Client: The target is a HicA family addiction module toxin from Burkholderiaceae.

Target sequence: MSKHFSSDKDMHAAIASLVRDGWTHQTKGRGKHPKVIAPNGRAMSYPLTPSDWRAVRNLRRDAARLAALPRGKSRQG

Starting minibinder: SNPLDDAIDDAFDIGDEVDENPLPPDSVISQYQWALRDLDAAFDNFPGPRSRRARRRYRRFRRRARRAIRRARRAQ

Co-folded model of the target and the binder:
């Protein structure tokens, strides 16, 4: 079986492109949504089965935006 | 932990991600709507009793999501 990043062709291609660009793909069991993690540490969860094409468009747009930002803010403890 | 608690934890994890990132308003809306849809489905499909704690956390996430969606809609 060739289980990719998503059963949706467009979402799979989008996630594969991010991984090629240095993002980390993370899948957790027990009903957790998968994530992609940018090199700067920012993470985005995504649906395994997106409801429409906007989910894929949004992922691509948002990923580019997040990757251009500095690392996230430190927590106050 | 059971599948309901896992779904609740996952919803809050998604909310935390959305709130920590400077996403545009349409993405904030879509991410919270998607998280709510999945959480609602998990609650509706769970075969066992919903504990008082699980119901409280569910209501809390729904309020958080609704507030975030309203704020994002105003920013559009």
């Amino acid at each position: 079986m060739s289980k990719h990043f998503s059963s949706d062709k467009d979402m799979h291609a989008a996630i594969a492109s991010l991984v090629r660009d240095g993002w980390t793909h993370q899948t957790k069991g027990r009903g957790k949504h998968p994530k992609v993690i940018a090199p700067n540490g920012r993470a985005m969860s995504y649906p395994l089965t997106p409801s429409d094409w906007r989910a894929v468009r949004n992922l691509r747009r948002d990923a580019a935006r997040l990757a251009a930002l500095p690392r996230g803010k430190s927590r106050q403890g | 932990s059971n599948p309901l608690d896992d779904a609740i934890d996952d919803a809050f994890d998604i909310g935390d991600e959305v709130d920590e990132n400077p996403l545009p308003p349409d993405s904030v809306i879509s991410q919270y709507q998607w998280a709510l849809r999945d959480l609602d489905a998990a609650f509706d499909n769970f075969p066992g009793p919903r504990s008082r704690r699980a119901r409280r956390r569910y209501r809390r996430f729904r309020r958080r999501a609704r507030r975030a969606i309203r704020r994002a809609r105003r920013a559009q």

Consultant: All structures and outcomes here are computed predictions, so real binding may differ.

Client: Does mutating the binder's aspartate 6 to tryptophan make it bind more tightly?

Consultant: Yes, predicted binding is tighter, and this variant becomes the baseline. Both side chains rest against target Arg30 from helix 1, and the broad ring may cover that arginine better. The gain comes despite binder Asp13 losing its salt bridge to target Lys35.

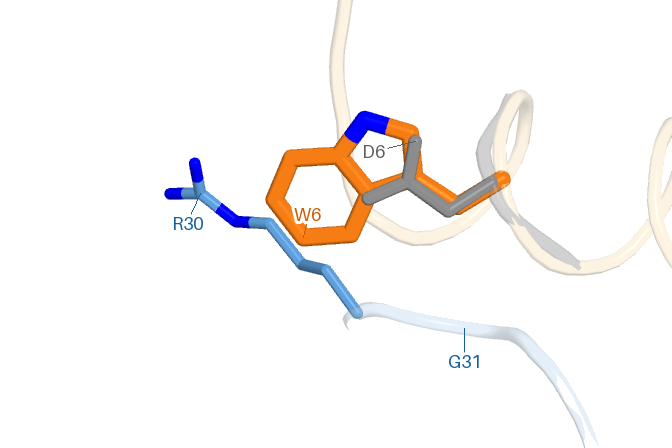
Aspartate 6 to tryptophan near target Arg30 and Gly31, with the old side chain gray, the new orange and target residues blue. The close-ups each come from a single predicted structure, whose polar contacts are dashed; the text follows the consensus of the predictions, so the two can differ.

Client: Would aspartate 10 to asparagine count as affinity maturation?

Consultant: No, predicted affinity stays flat, so Asp10 remains. This helix 1 aspartate touches target Lys32 and hydrogen-bonds to target His33 at both backbone and side chain. Asparagine instead bonds to the target's Gly31 backbone, which may compensate.

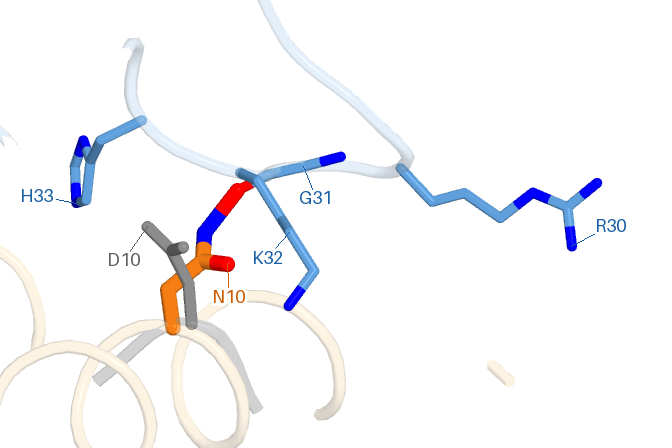
Aspartate 10 to asparagine near target Gly31, Lys32 and His33.

Client: Is the asparagine 21 to tyrosine variant worse than the baseline?

Consultant: Yes, it is predicted to be worse. In the binder's loop, Asn21 hydrogen-bonds to target Arg42 and the Ala43 backbone while touching Leu66. Tyrosine loses the Arg42 bond and reaches target Leu69, which binder Pro22 stops touching, apparently a poor exchange.

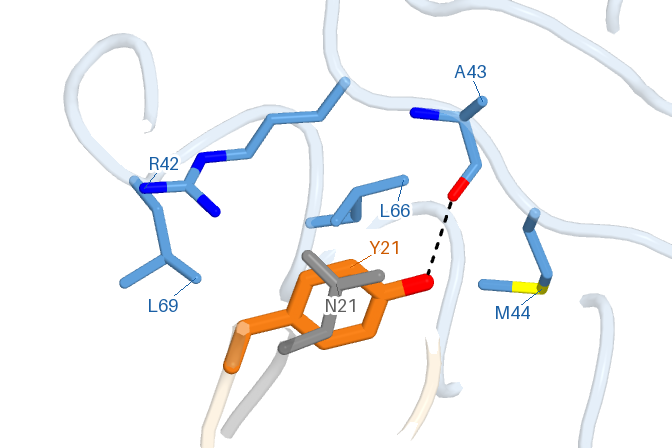
Asparagine 21 to tyrosine near target Arg42, Ala43, Leu66 and Leu69.

Client: If built, would the isoleucine 14 to asparagine variant beat the baseline?

Consultant: Probably not; it is expected to fall far short. Ile14, in helix 1, sits against target His33, whereas asparagine only grazes target Ser45. That suggests the histidine ring needs a nonpolar neighbor here.

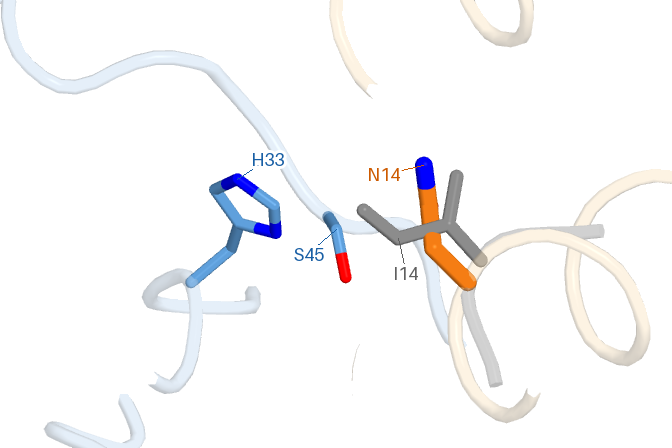
Isoleucine 14 to asparagine near target His33 and Ser45.

Client: True or false: combining aspartate 10 to glutamate, leucine 23 to glutamate, aspartate 26 to asparagine and tryptophan 34 to tyrosine boosts affinity.

Consultant: False; predicted affinity drops sharply, and no reliable bound arrangement emerges. In the baseline, Asp10 and Trp34 meet target His33, Leu23 touches target Asp62, and Asp26 pairs with target Arg61. Putting an acid beside Asp62 or removing a salt bridge could hurt, but no single mutation can be blamed.

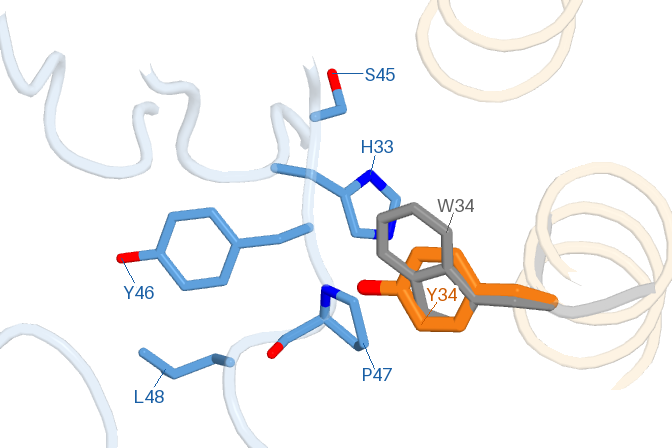
Tryptophan 34 to tyrosine, overlaid on the baseline pose, near target His33, Ser45, Tyr46 and Pro47.

Client: Does asparagine 21 to histidine tighten binding?

Consultant: No, modelled binding is essentially unchanged. Histidine gives up both hydrogen bonds but lies against target Arg42 and Leu66, while binder Pro24 gains contact with target Arg61. The new packing may offset the loss.

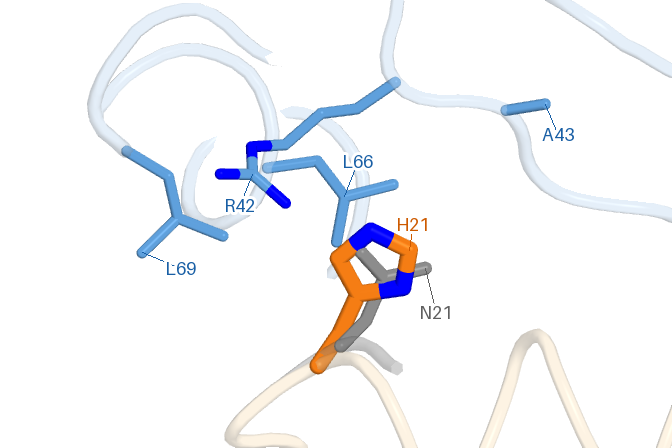
Asparagine 21 to histidine near target Arg42, Ala43 and Leu66.

Client: Would asparagine 21 to leucine mature affinity?

Consultant: No, it erodes predicted affinity, so Asn21 stays. Leucine keeps only the contact with target Leu66. Like tyrosine, and unlike histidine, it loses target Arg42, which suggests that engaging this arginine matters.

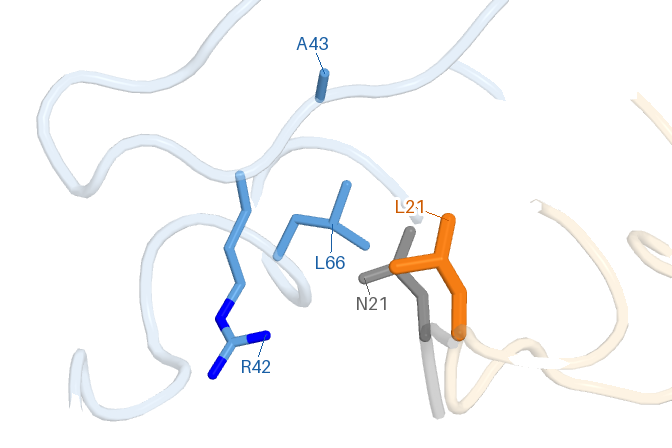
Asparagine 21 to leucine near target Arg42, Ala43 and Leu66.

Client: Is the tryptophan 34 to alanine variant a poorer binder?

Consultant: Yes, far poorer in the prediction. From helix 2, Trp34 spreads across target His33, Ser45, Tyr46 and Pro47. Alanine scarcely reaches His33, probably leaving that patch uncovered, and a new contact between binder Asp38 and target Lys32 does not rescue it.

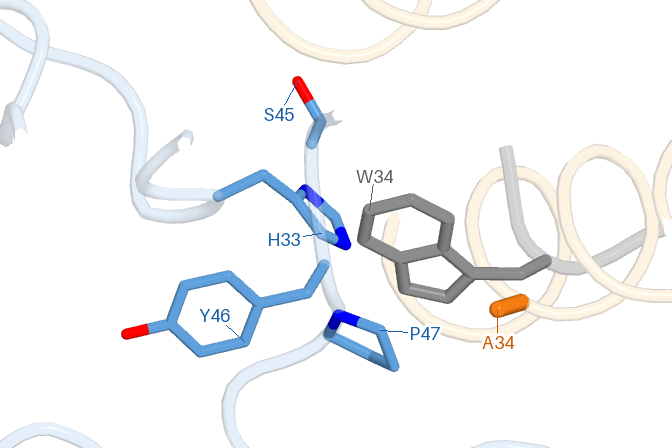
Tryptophan 34 to alanine near target His33, Ser45, Tyr46 and Pro47.

Client: Would a tryptophan 6 to tyrosine variant outperform the baseline?

Consultant: Probably not; they are predicted to be even, and Trp6 is kept. Tyrosine only brushes target Arg30 and Gly31, so tryptophan's closer packing on Arg30 may not be the whole reason for its earlier benefit.

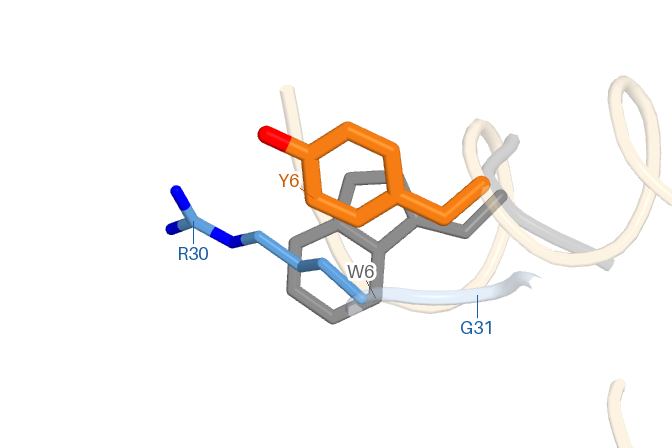
Tryptophan 6 to tyrosine near target Arg30 and Gly31.

Client: True or false: asparagine 21 to glutamine, proline 24 to glutamate, serine 27 to arginine and tryptophan 34 to threonine together raise affinity.

Consultant: False; computed affinity falls steeply, and the binder cannot be placed with confidence. In the baseline, Pro24 leans on target Arg65, and Ser27 hydrogen-bonds to target Arg61 and Asp62. Losing Trp34 is a plausible cause, given the alanine result, but the other mutations may contribute.

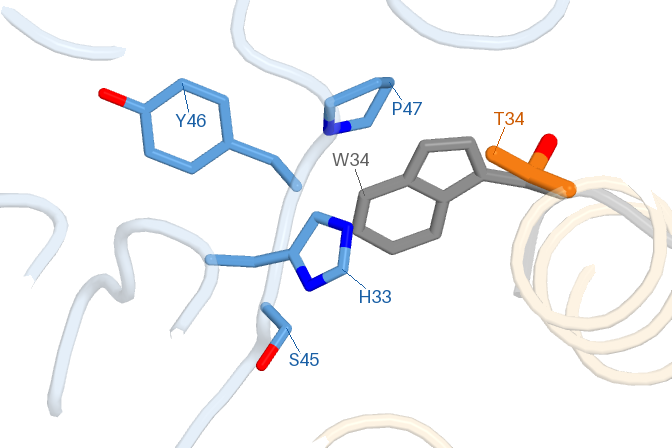
Tryptophan 34 to threonine, overlaid on the baseline pose, near target His33, Ser45, Tyr46 and Pro47.

Client: Does the aspartate 13 to tyrosine variant bind more tightly?

Consultant: No, predicted binding is much weaker. In helix 1, tyrosine packs against target Lys32, which aspartate only skims. Binder Asp10, Ser30 and Arg37 even gain hydrogen bonds to the target's Lys32 backbone, Asn58 and Ser51, respectively. These contacts don't explain the decline, though losing negative charge near a lysine might contribute.

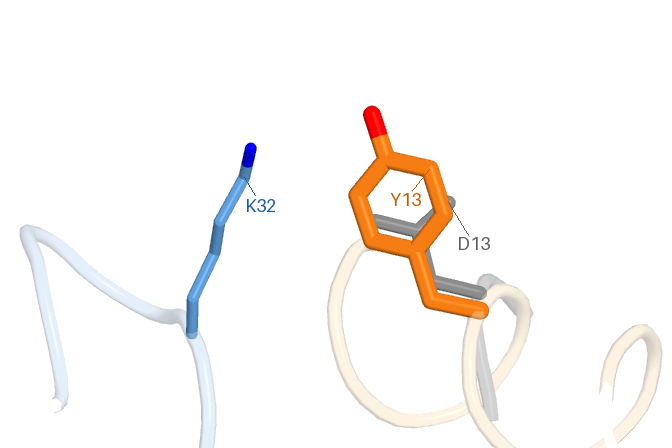
Aspartate 13 to tyrosine near target Lys32.

Client: Is proline 3 to tyrosine an affinity-maturing mutation?

Consultant: Yes, predicted affinity improves, and Tyr3 joins Trp6 in the baseline. Proline, at the start of helix 1, has no lasting target contact, and tyrosine only grazes target Gly31. So light a touch leaves the gain largely unexplained.

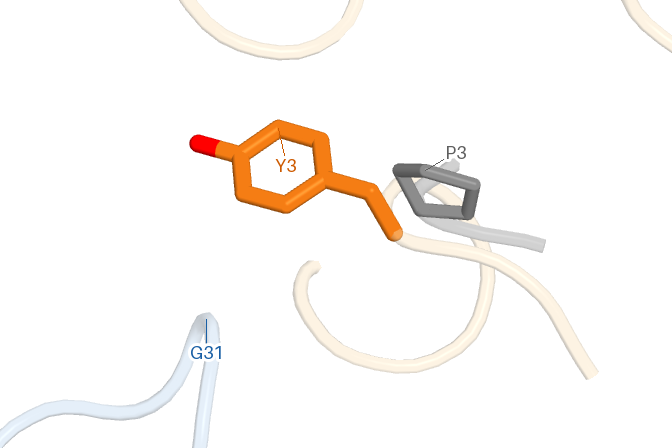
Proline 3 to tyrosine near target Gly31.

Client: Is binding worse with proline 22 to valine, serine 27 to tryptophan, tryptophan 34 to alanine and aspartate 38 to glutamine?

Consultant: Yes, it is predicted to be far worse, with no dependable docking position. In the baseline, Pro22 touches target Leu69, and Asp38 hydrogen-bonds to target His33 from helix 2. Alanine at binder position 34 is already damaging alone, so this says little about the other mutations.

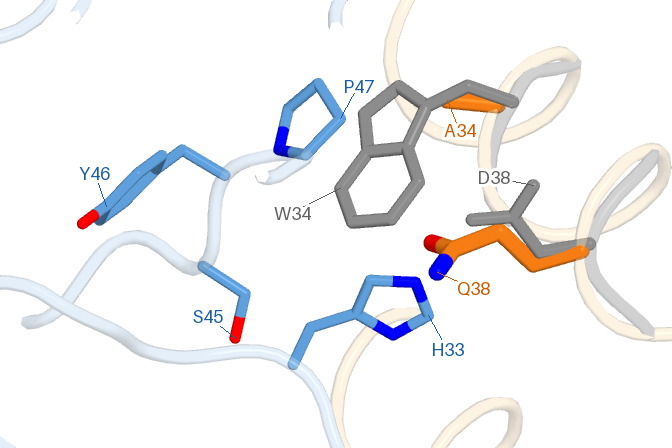
Tryptophan 34 to alanine and aspartate 38 to glutamine, overlaid on the baseline pose, near target His33, Ser45, Tyr46 and Pro47.

Client: Would a variant with tryptophan 6 to aspartate, glutamate 17 to lysine, alanine 35 to valine and aspartate 44 to asparagine beat the baseline?

Consultant: Most likely, yes; it is predicted to bind better, and all four mutations carry forward. The restored Asp6 forms a salt bridge with target Arg30 and touches Lys32. Binder Ser1 and Tyr3 also engage Arg30, and binder Asp13 pairs with target Lys28.

Meanwhile, Lys17 gives up glutamate's contact with target Met44 and hydrogen bonds to Ser45, hardly reaching Ala43. Val35 and Asn44, in the binder's helix 2, make no steady contact, as before. A better fit to the target's basic loop may outweigh the losses, but no mutation earns individual credit.

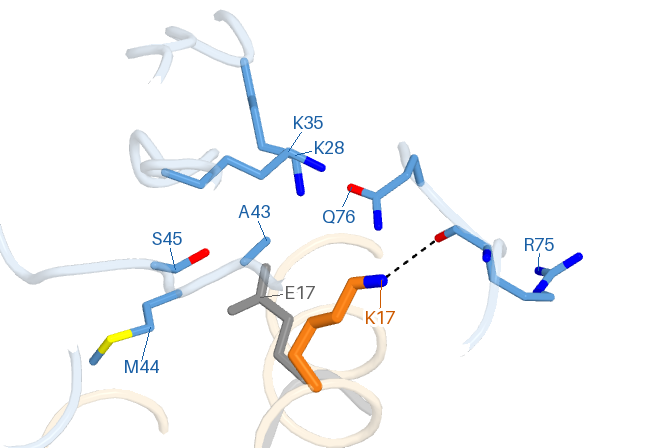
Glutamate 17 to lysine near target Lys28, Lys35, Ala43, Met44 and Ser45.

Client: True or false: proline 49 to glutamine increases affinity.

Consultant: False; expected affinity stays level, and the baseline stands. Neither side chain at this binder loop position holds on to the target. Binder Asp13 loses its salt bridge to target Lys28, suggesting that this pairing is dispensable.

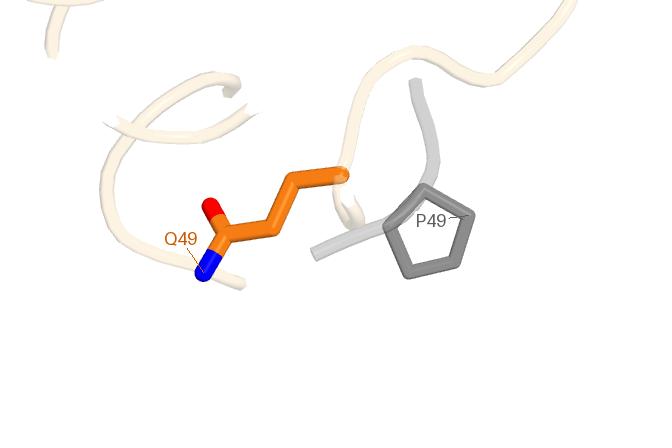
Proline 49 to glutamine, with no target residue close enough to show.

Client: Does aspartate 9 to alanine give tighter binding?

Consultant: No, computed binding is about the same. Asp9, in helix 1, only brushes target Lys32, and alanine makes no steady contact, so there is probably little to lose.

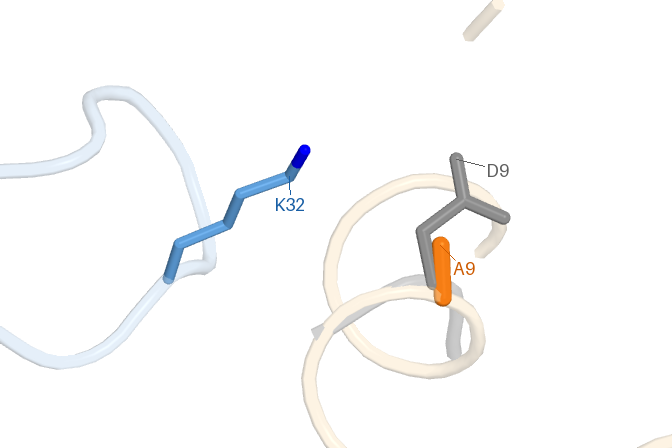
Aspartate 9 to alanine near target Lys32.

Client: Would tyrosine 3 to histidine mature affinity?

Consultant: No, predicted affinity is flat, so Tyr3 stays. Tyrosine now lies against target Arg30 and Gly31. Histidine keeps the Arg30 contact, so a smaller ring seems sufficient.

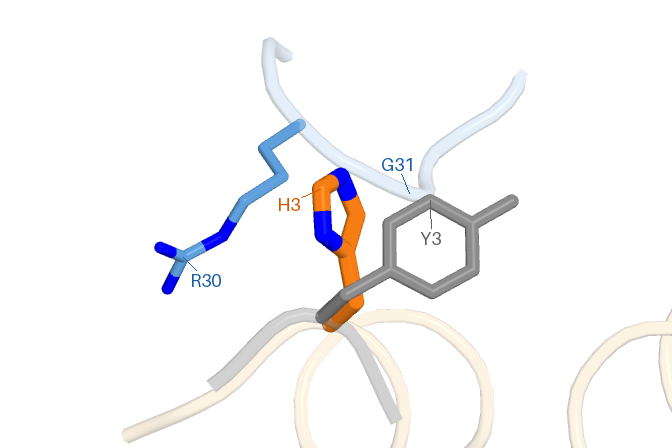
Tyrosine 3 to histidine near target Arg30 and Gly31.

Client: Is a variant combining asparagine 2 to tyrosine, tyrosine 3 to aspartate, alanine 7 to phenylalanine and proline 24 to glutamine worse than the baseline?

Consultant: Yes, its modelled binding is worse. Tyr2 settles against target Arg30 and Gly31, and Phe7 against Gly31, firming up faint contacts. However, Asp3 loses tyrosine's hold on both, and Gln24 only skims target Arg61 and Arg65, where proline packs against Arg65. The losses may dominate, but the effects cannot be separated.

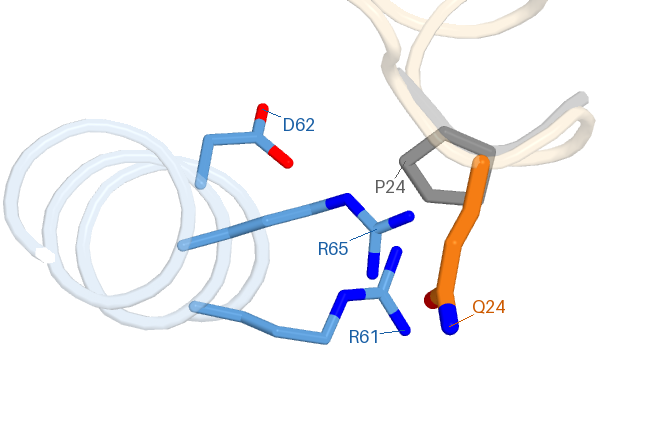
Proline 24 to glutamine near target Arg61, Asp62 and Arg65.

Client: Which design comes out best overall?

Consultant: The current baseline, which is predicted to bind far better than the start. It carries proline 3 to tyrosine, glutamate 17 to lysine, alanine 35 to valine and aspartate 44 to asparagine, with position 6 back to aspartate.

Final sequence: SNYLDDAIDDAFDIGDKVDENPLPPDSVISQYQWVLRDLDAAFNNFPGPRSRRARRRYRRFRRRARRAIRRARRAQ

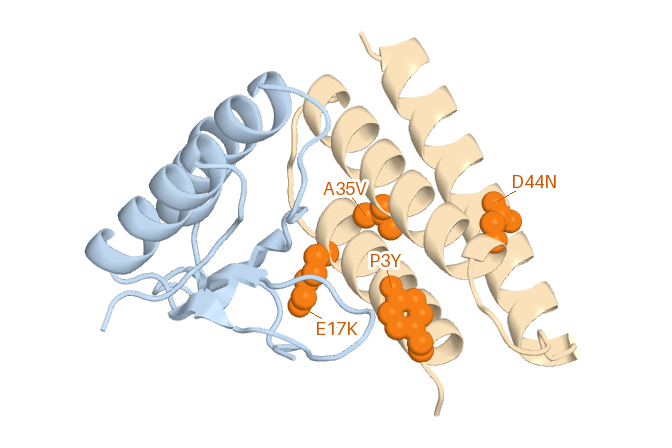
The final complex, with the target pale blue, the binder pale orange and side chains that differ from the start as orange spheres.

Client: What does this target want from a binder?

Consultant: The predictions favor enclosing target His33 and the neighboring Ser45 to Pro47 stretch. The binder does this with a large aromatic at 34 and a nonpolar side chain at 14, while its Asp10 and Asp38 hydrogen-bond to the histidine. Asparagine is tolerated at 10.

Facing the target's basic loop, Lys28 to Lys32, they favor a ring at binder position 3 and aspartate at 13. Position 6 depends on context: aromatics do well early, but the best combination uses aspartate.

At binder position 21, asparagine or histidine fares best. Binder Pro22, Leu23 and Pro24 supply packing, and Asp26 and Ser27 offer polar partners to target Arg61, though none of these five is mutated alone.

The predictions argue against shrinking Trp34 to alanine, making Ile14 polar, or placing tyrosine at 13 or tyrosine or leucine at 21. Extra contacts alone do not guarantee better predicted binding.